# A nanobody against a TPR repeat protein, swap by swap

The surface this nanobody covers is mostly helical, an aromatic and aliphatic patch bordered by charged and polar side chains and a short loop. It belongs to the target, a tetratricopeptide TPR_2 repeat protein from Pseudanabaena sp. ABRG5-3, possibly one domain of it. All structures and binding outcomes here are computational estimates, and none has been measured.

Target sequence: MYFYLNPQPSYALPQQSPTLISSLDAAALYARGVQKQRKGDFKGAIADYTASIRLNPKNADAYFNRGFVNRIRELGGNL

Starting nanobody: QVQLQESGGGLVQAGGSLRLSCAASGSLSTFDIVGWYRQAPGKQREFVAISRGPFSYYAGSVKGRFTISRDNAKNTVYLQMNSLEPEDTAVYYCNVDRGGTHYWGQGTQVTVSA

The predicted pose of the binder on its target:
Amino acid sequence: MYFYLNPQPSYALPQQSPTLISSLDAAALYARGVQKQRKGDFKGAIADYTASIRLNPKNADAYFNRGFVNRIRELGGNL
Amino acid sequence: QVQLQESGGGLVQAGGSLRLSCAASGSLSTFDIVGWYRQAPGKQREFVAISRGPFSYYAGSVKGRFTISRDNAKNTVYLQMNSLEPEDTAVYYCNVDRGGTHYWGQGTQVTVSA
Repeated sequence: MYFYLNPQPSYALPQQSPTLISSLDAAALYARGVQKQRKGDFKGAIADYTASIRLNPKNADAYFNRGFVNRIRELGGNL
Repeated sequence: QVQLQESGGGLVQAGGSLRLSCAASGSLSTFDIVGWYRQAPGKQREFVAISRGPFSYYAGSVKGRFTISRDNAKNTVYLQMNSLEPEDTAVYYCNVDRGGTHYWGQGTQVTVSA
């Protein structure tokens, strides 16, 4: 279970729960994987999608993008 | 089960353009991988274009000349073919890959004359 810590007096530093931080990390990894795929870094995209899925196994797009990139790599040098 | 019907093939002079259509009998999902393949006489079927979501990839021989697209409202996949060359002459097949299951159309003939 994770908690936000409310900030203290003269300045406030928000503290995010570990579950929320993990979800943000999963979203950031997924977005990074998408950018790597756009640039043709397919190995890097697969690694980022895999790490994203480990942190948030409910993101269907990450599974399908990873599967598609795997298929693209199988098509080989015709790309 | 998805049934696919290609149309839009025909005879065109080199340098010309054609737009192929592939009508699907059922709803296409954003998770479906859609593609175009072609087979020239005496050759094996070869990859032309493939797409899922925002990503599209092309065989090197057609890159920059061909564009795959889809219209989910019409359950239709397209292949815009520009700057056609005689080497593009083939039967063109639509493919939908749903979760590893491949559905194929019957093909449409494209003939490019010099």

Numbering runs sequentially along each chain, without an antibody numbering scheme. In the starting model, the binder's CDR1 and CDR2 loops cover target F64 and F68, with CDR2 extending to Q37, R38, F42 and I72. Binder framework residues meet target L75, N78 and L79, while binder Y37 and D97 engage target R71.

Every swap is in the binder. Each mutant is compared with the parent sequence, the leading design at that point.

## Mutant 1: F31Q/F55S/Y57W

Q: Could you tell me whether F31Q/F55S/Y57W is likely to hurt the interaction with the target?

A: Yes, it likely hurts badly, and no reliable complex emerges. In the parent, F31 rests on target F64, F55 on target Q37, R38 and F68, and Y57 on target F42, F68 and I72. Two rings give way to polar groups and the third grows, so no single swap can be blamed.

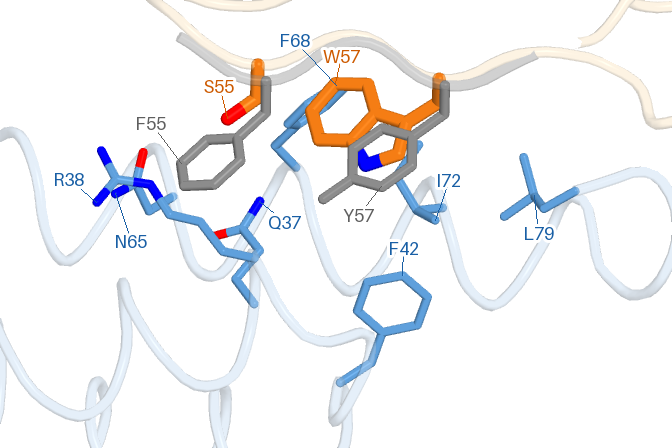
Y57W and F55S overlaid on the parent's pose near target Q37, R38, F42 and F68, with old side chains gray, new ones orange and target residues blue. In every panel, a dashed line is a polar contact in that particular model; some don't hold up in repeat predictions, and the text doesn't count them.

## Mutant 2: I33L

Q: Consider I33L. Is it predicted to raise, lower or preserve binding?

A: It lowers predicted binding sharply, leaving the binder's placement uncertain. I33 in CDR1 lies against target F68. Leucine is similarly hydrophobic but branches farther from the backbone, so shape probably matters here.

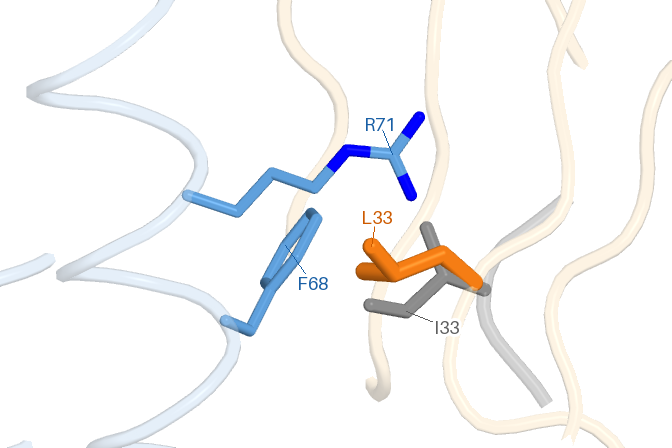
I33L overlaid on the parent's pose beside target F68 and R71.

## Mutant 3: R52H/Y57H/Y58G

Q: Would R52H/Y57H/Y58G be expected to hurt the binder's grip?

A: Yes, the modelled grip weakens greatly, with no dependable docking. R52 forms a salt bridge with target D61, hydrogen-bonds to N65 and lies along F64 and F68. Y57 hydrogen-bonds to target Q37, while Y58 only grazes the target's loop. All three CDR2 side chains shrink together, so their effects cannot be separated.

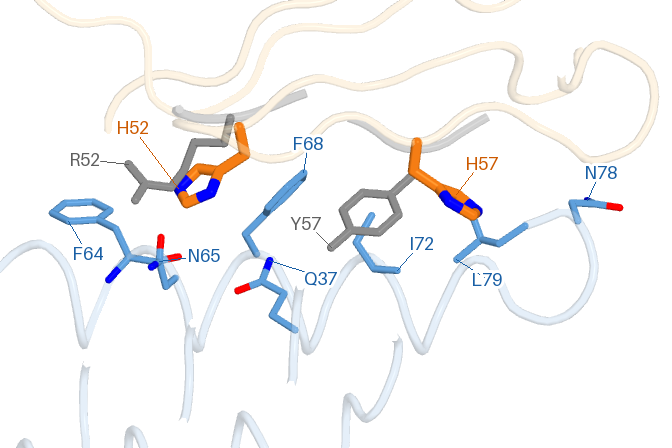
Y57H and R52H overlaid on the parent's pose near target Q37, F64, N65 and F68.

## Mutant 4: D97P

Q: How would you characterise the predicted outcome of D97P?

A: Severely impaired binding is predicted, without a credible bound arrangement. D97 in CDR3 forms a salt bridge with target R71. Proline offers arginine no polar side chain and also constrains the backbone, and either could be responsible.

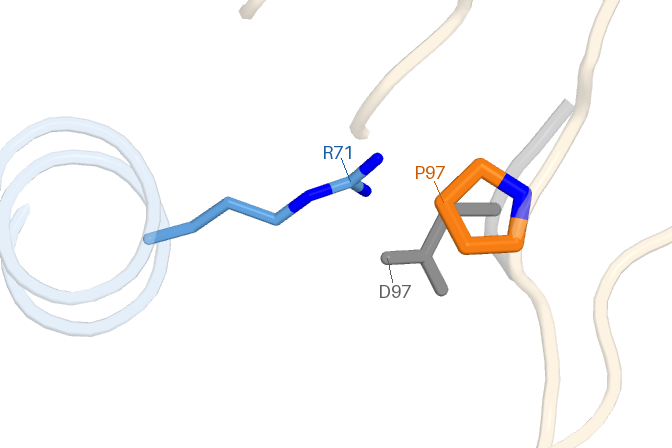
D97P overlaid on the parent's pose beside target R71.

## Mutant 5: R52Y/F55V/Y58T

Q: May I ask whether R52Y/F55V/Y58T reduces the modelled hold on the target?

A: Yes, the predicted hold is much reduced, and the complex is unresolved. Tyrosine cannot reproduce R52's salt bridge with target D61, and valine lacks F55's broad face against target Q37, R38 and F68. With peripheral Y58 changing too, the cause stays open.

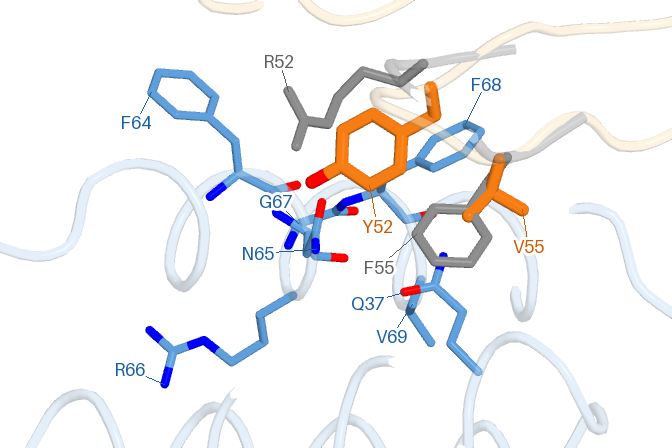
R52Y and F55V overlaid on the parent's pose near target Q37, F64, N65 and F68.

## Mutant 6: T30S/F31Y/H102Q

Q: Is T30S/F31Y/H102Q a predicted improvement over the parent sequence?

A: Yes, a predicted improvement, and it becomes the parent sequence. Y31 keeps a ring against target F64 and now also contacts and hydrogen-bonds to target D61. Binder position 30 makes no consistent contact either way, and position 102 still only brushes target R71. Tyrosine's hydroxyl is a plausible contributor, but this mutant does not isolate it.

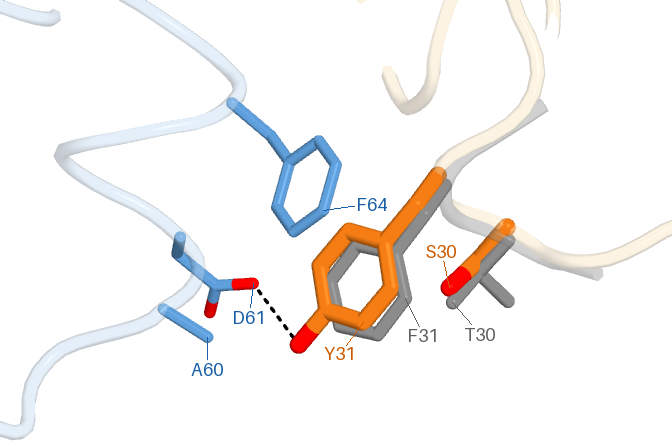
F31Y and T30S with target A60, D61 and F64.

## Mutant 7: I50F/S51V/Q102T

Q: Is I50F/S51V/Q102T likely to hurt the interaction?

A: Yes, probably severely, and no trustworthy placement is found. I50 in CDR2 nestles among target F68, R71, I72 and L75, where a phenyl ring may be too bulky. S51 and Q102 only skim the target, but their swaps could contribute too.

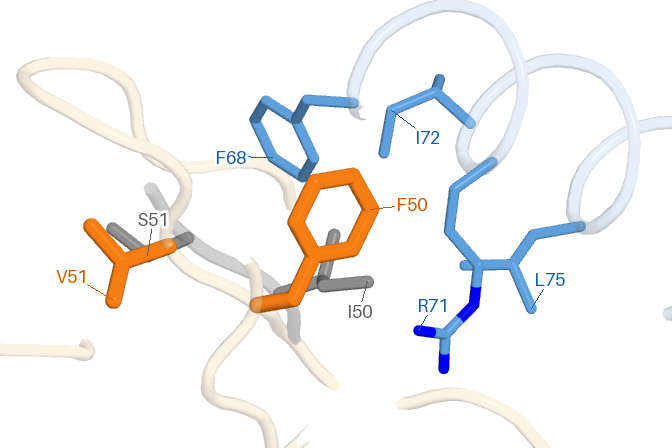
I50F and S51V overlaid on the parent's pose near target F68, R71, I72 and L75.

## Mutant 8: I33L

Q: Consider I33L in the current parent sequence. Should it raise, lower or preserve binding?

A: It lowers predicted binding, though this time the complex can be modelled. L33 keeps target F68 and reaches R71, while binder F47 loses touch with target L79. Leucine's different branching may shift how the binder sits.

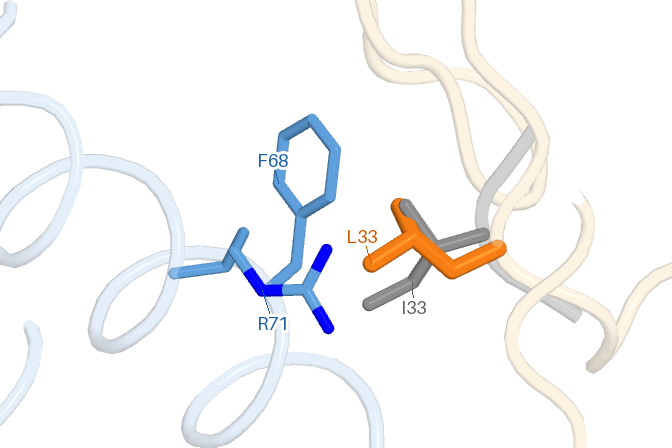
I33L with target F68 and R71.

## Mutant 9: Y31W

Q: Would Y31W hurt the binder's modelled grip?

A: Yes, it is expected to weaken binding. Tryptophan still covers target D61 and F64 and extends to A60, but the hydrogen bond to D61 disappears. This suggests that a well-placed hydroxyl is worth more here than a larger ring.

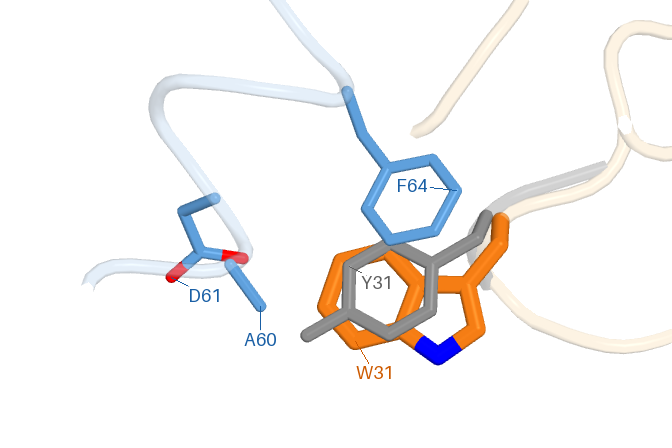
Y31W with target A60, D61 and F64.

## Mutant 10: I33V/Y57L/D97Q

Q: What binding outcome is computed for I33V/Y57L/D97Q?

A: Heavily impaired predicted binding, with no convincing complex. Valine shortens the side chain facing target F68, leucine removes the ring over target F42 and I72, and glutamine drops the charge facing target R71. Any of these might matter.

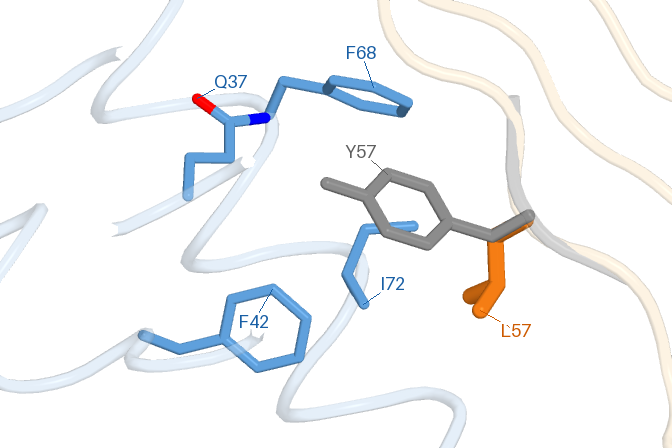
Y57L overlaid on the parent's pose near target Q37, F42, F68 and I72.

## Mutant 11: Y31Q/I33L/R52K

Q: Does Y31Q/I33L/R52K reduce how well the binder is predicted to hold on?

A: Yes, the computed hold falls steeply, and the docking is unreliable. Glutamine removes the ring beside target F64. Lysine keeps the charge of R52 but may not reproduce its hydrogen bond to target N65. I33L is already unfavorable alone, and the share of the other swaps is unknown.

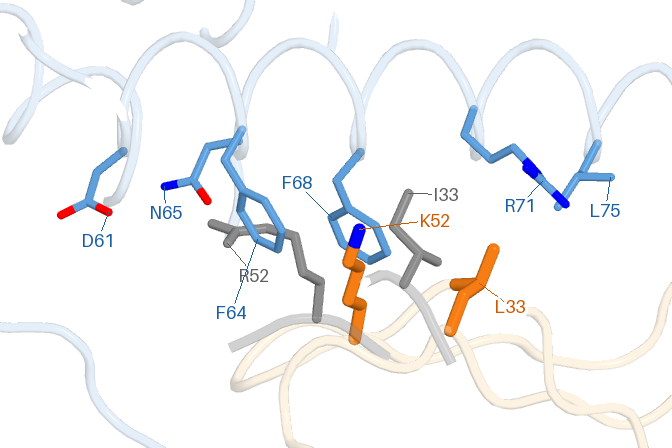
R52K and I33L with target D61, F64, N65, F68 and R71.

## Mutant 12: F55M

Q: Does F55M improve on the parent sequence's predicted binding?

A: No, it is a predicted step backward. Methionine keeps target F68 and finds N65, but leaves Q37 and R38. Binder Y31 also loses target D61, and binder F47 loses target L79. The rigid ring may help steady the binder across the whole surface.

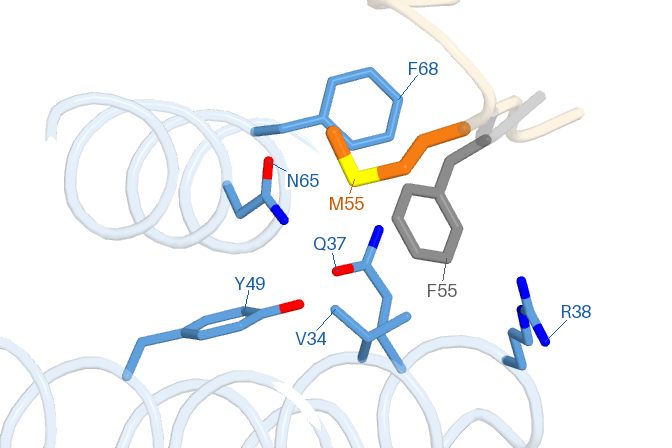
F55M with target Q37, R38, N65 and F68.

## Mutant 13: Y31L/I33D/I50A

Q: Could you say whether Y31L/I33D/I50A is likely to hurt the interaction?

A: Yes, it likely does great harm, and no bound position can be trusted. Leucine cannot make Y31's hydrogen bond to target D61, aspartate brings a charge toward target F68, and alanine removes most of I50's hydrophobic bulk. Each is a plausible cause.

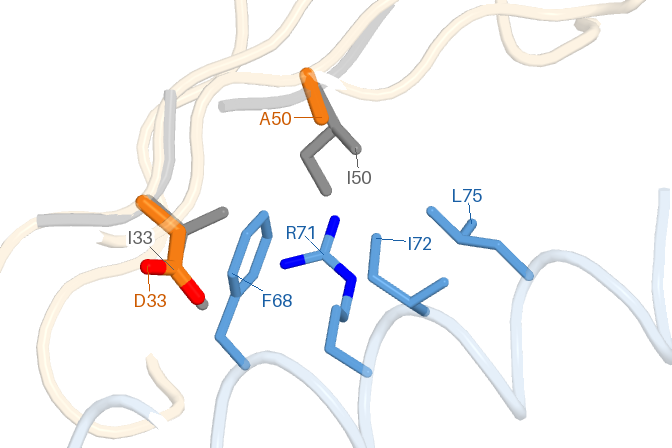
I50A and I33D overlaid on the parent's pose near target F68, R71, I72 and L75.

## Mutant 14: R52G

Q: Consider R52G. Is it expected to raise, lower or preserve binding?

A: It raises predicted binding and becomes the parent sequence. By this stage R52 no longer forms its salt bridge with target D61, though it still lies along F64 and F68 and hydrogen-bonds to N65. Glycine gives up the bond and only grazes the rings, yet binder I33 now reaches target F64. Removing the side chain may let the surfaces settle together.

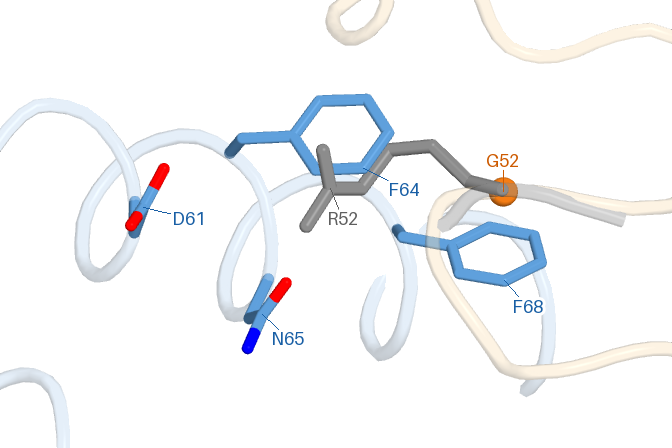
R52G with target D61, F64, N65 and F68.

## Mutant 15: G52L/F55L/N95D

Q: Would G52L/F55L/N95D be expected to hurt the binder's grip?

A: Yes, predicted binding weakens greatly. L52 meets target F64 and F68, and L55 trades target R38 for N65 and F68. D95 turns a hydrogen bond with target R71 into a salt bridge. However, binder I33, F47 and I50 lose target F64, L79 and I72 respectively, so the local gains may come at the expense of overall fit.

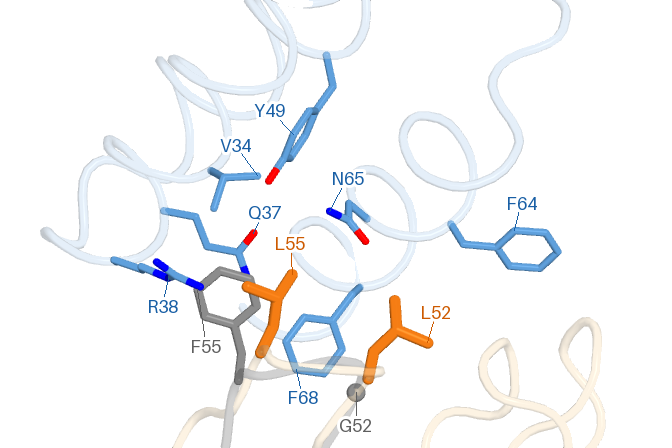
F55L and G52L with target Q37, R38, F64, N65 and F68.

## Mutant 16: G52L

Q: How would you characterise the predicted outcome of G52L alone?

A: Impaired binding is predicted, though less severely than for the triple swap. Leucine presses against target F64 and F68, and binder I33 again loses F64. This supports the inference that bulk at position 52 keeps I33 away from that ring.

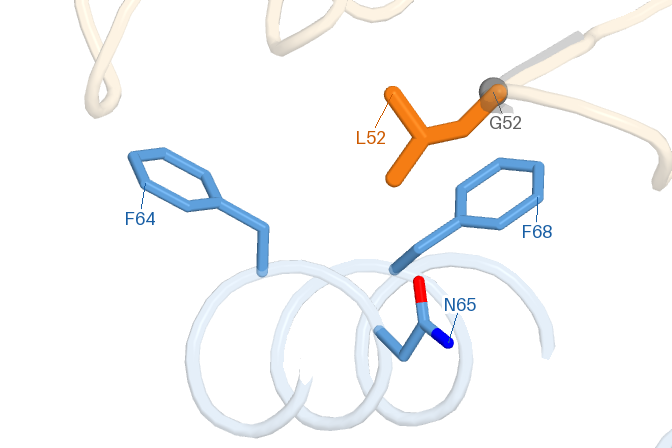
G52L with target F64, N65 and F68.

## Mutant 17: Y58T

Q: May I ask whether Y58T reduces the modelled hold?

A: No, the predicted hold is essentially unaffected, and the parent keeps Y58. Either residue only brushes target N78 and L79, so the ring appears to contribute little.

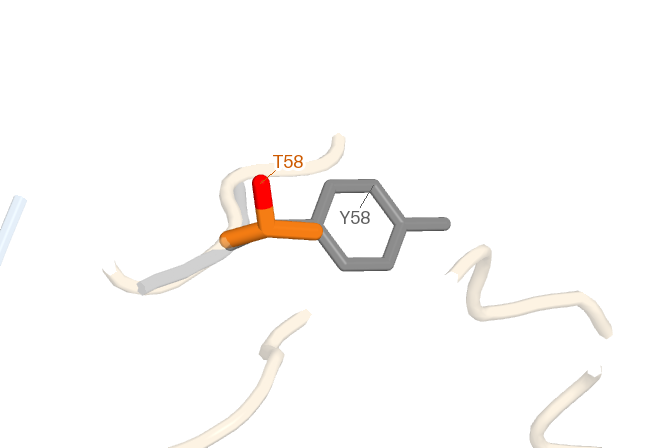
Y58T, with no target residue close enough to be drawn.

## Mutant 18: D97T

Q: Is D97T a predicted improvement over the parent sequence?

A: No, it is predicted to be about on par, and D97 stays. Threonine replaces the salt bridge to target R71 with a hydrogen bond, while binder G60 loses its backbone hydrogen bond to target N78. A neutral polar partner for R71 seems sufficient here.

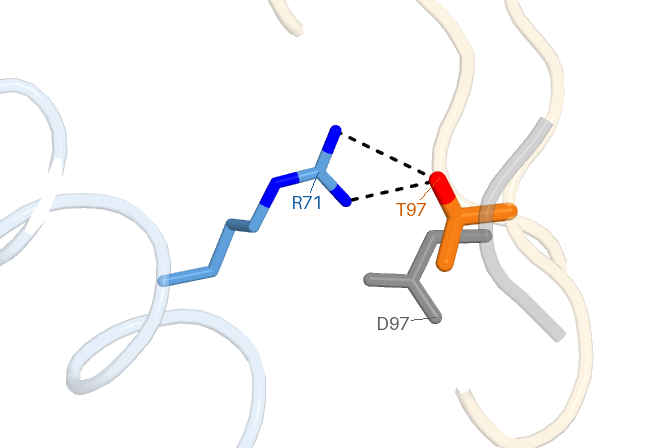
D97T with target R71.

## Mutant 19: G52P

Q: Is G52P likely to hurt the interaction with the target?

A: Yes, it likely hurts badly, and the model finds no secure placement. G52 sits just off target F64 and F68. Proline adds a ring there and restricts the backbone, so CDR2 may need glycine's flexibility as well as its small size.

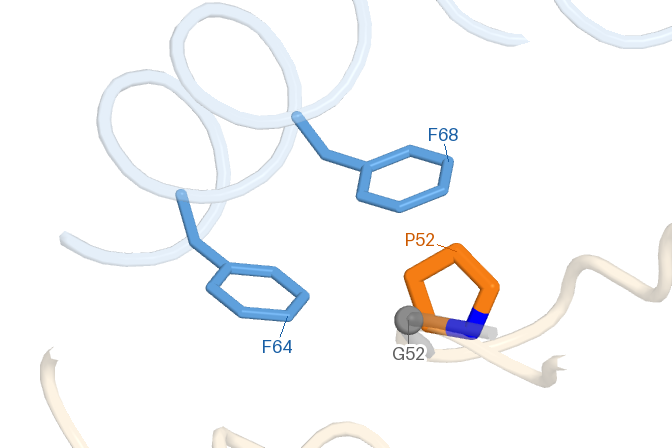
G52P overlaid on the parent's pose beside target F64 and F68.

## The resulting design

The best design overall is mutant 14, carrying T30S/F31Y/R52G/H102Q. Its predicted binding is far better than the starting nanobody's, and its interface is modelled with confidence.

Final sequence: QVQLQESGGGLVQAGGSLRLSCAASGSLSSYDIVGWYRQAPGKQREFVAISGGPFSYYAGSVKGRFTISRDNAKNTVYLQMNSLEPEDTAVYYCNVDRGGTQYWGQGTQVTVSA

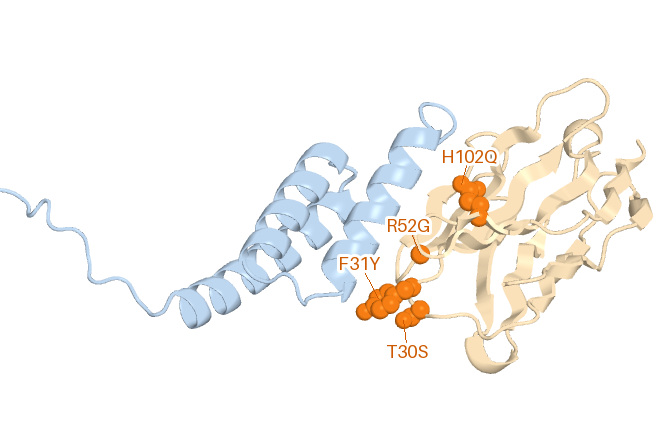
The whole final complex, with the target pale blue, the binder pale orange and side chains that differ from the start as orange spheres.

## What this target wants from a binder

The predictions favor close hydrophobic cover of the target's helices. Binder I33 lies against target F64 and F68, and binder I50 against target F68, R71, I72 and L75. Position 33 prefers isoleucine to leucine, while position 52 does best as glycine, which apparently leaves I33 room.

Aromatic rings surround this core. Tyrosine at binder position 31 covers target F64 and hydrogen-bonds to D61, and phenylalanine at 55 covers target Q37 and R38. Binder Y57 meets target F42, F68 and I72, and binder F47 meets target L75 and L79. I50 and Y57 are swapped only in combinations and F47 never, so their case rests mainly on modelled contacts.

Target R71 draws polar partners from binder Y37, N95, D97 and Q102, with threonine serving about as well as aspartate at 97. Binder G60 makes a backbone hydrogen bond with target N78, and peripheral position 58 tolerates threonine.

The predictions disfavor proline at binder positions 52 and 97, leucine at 33 and 52, tryptophan at 31 and methionine at 55. They also caution against judging a swap by its own new contacts, since a local gain can come with losses elsewhere in the interface.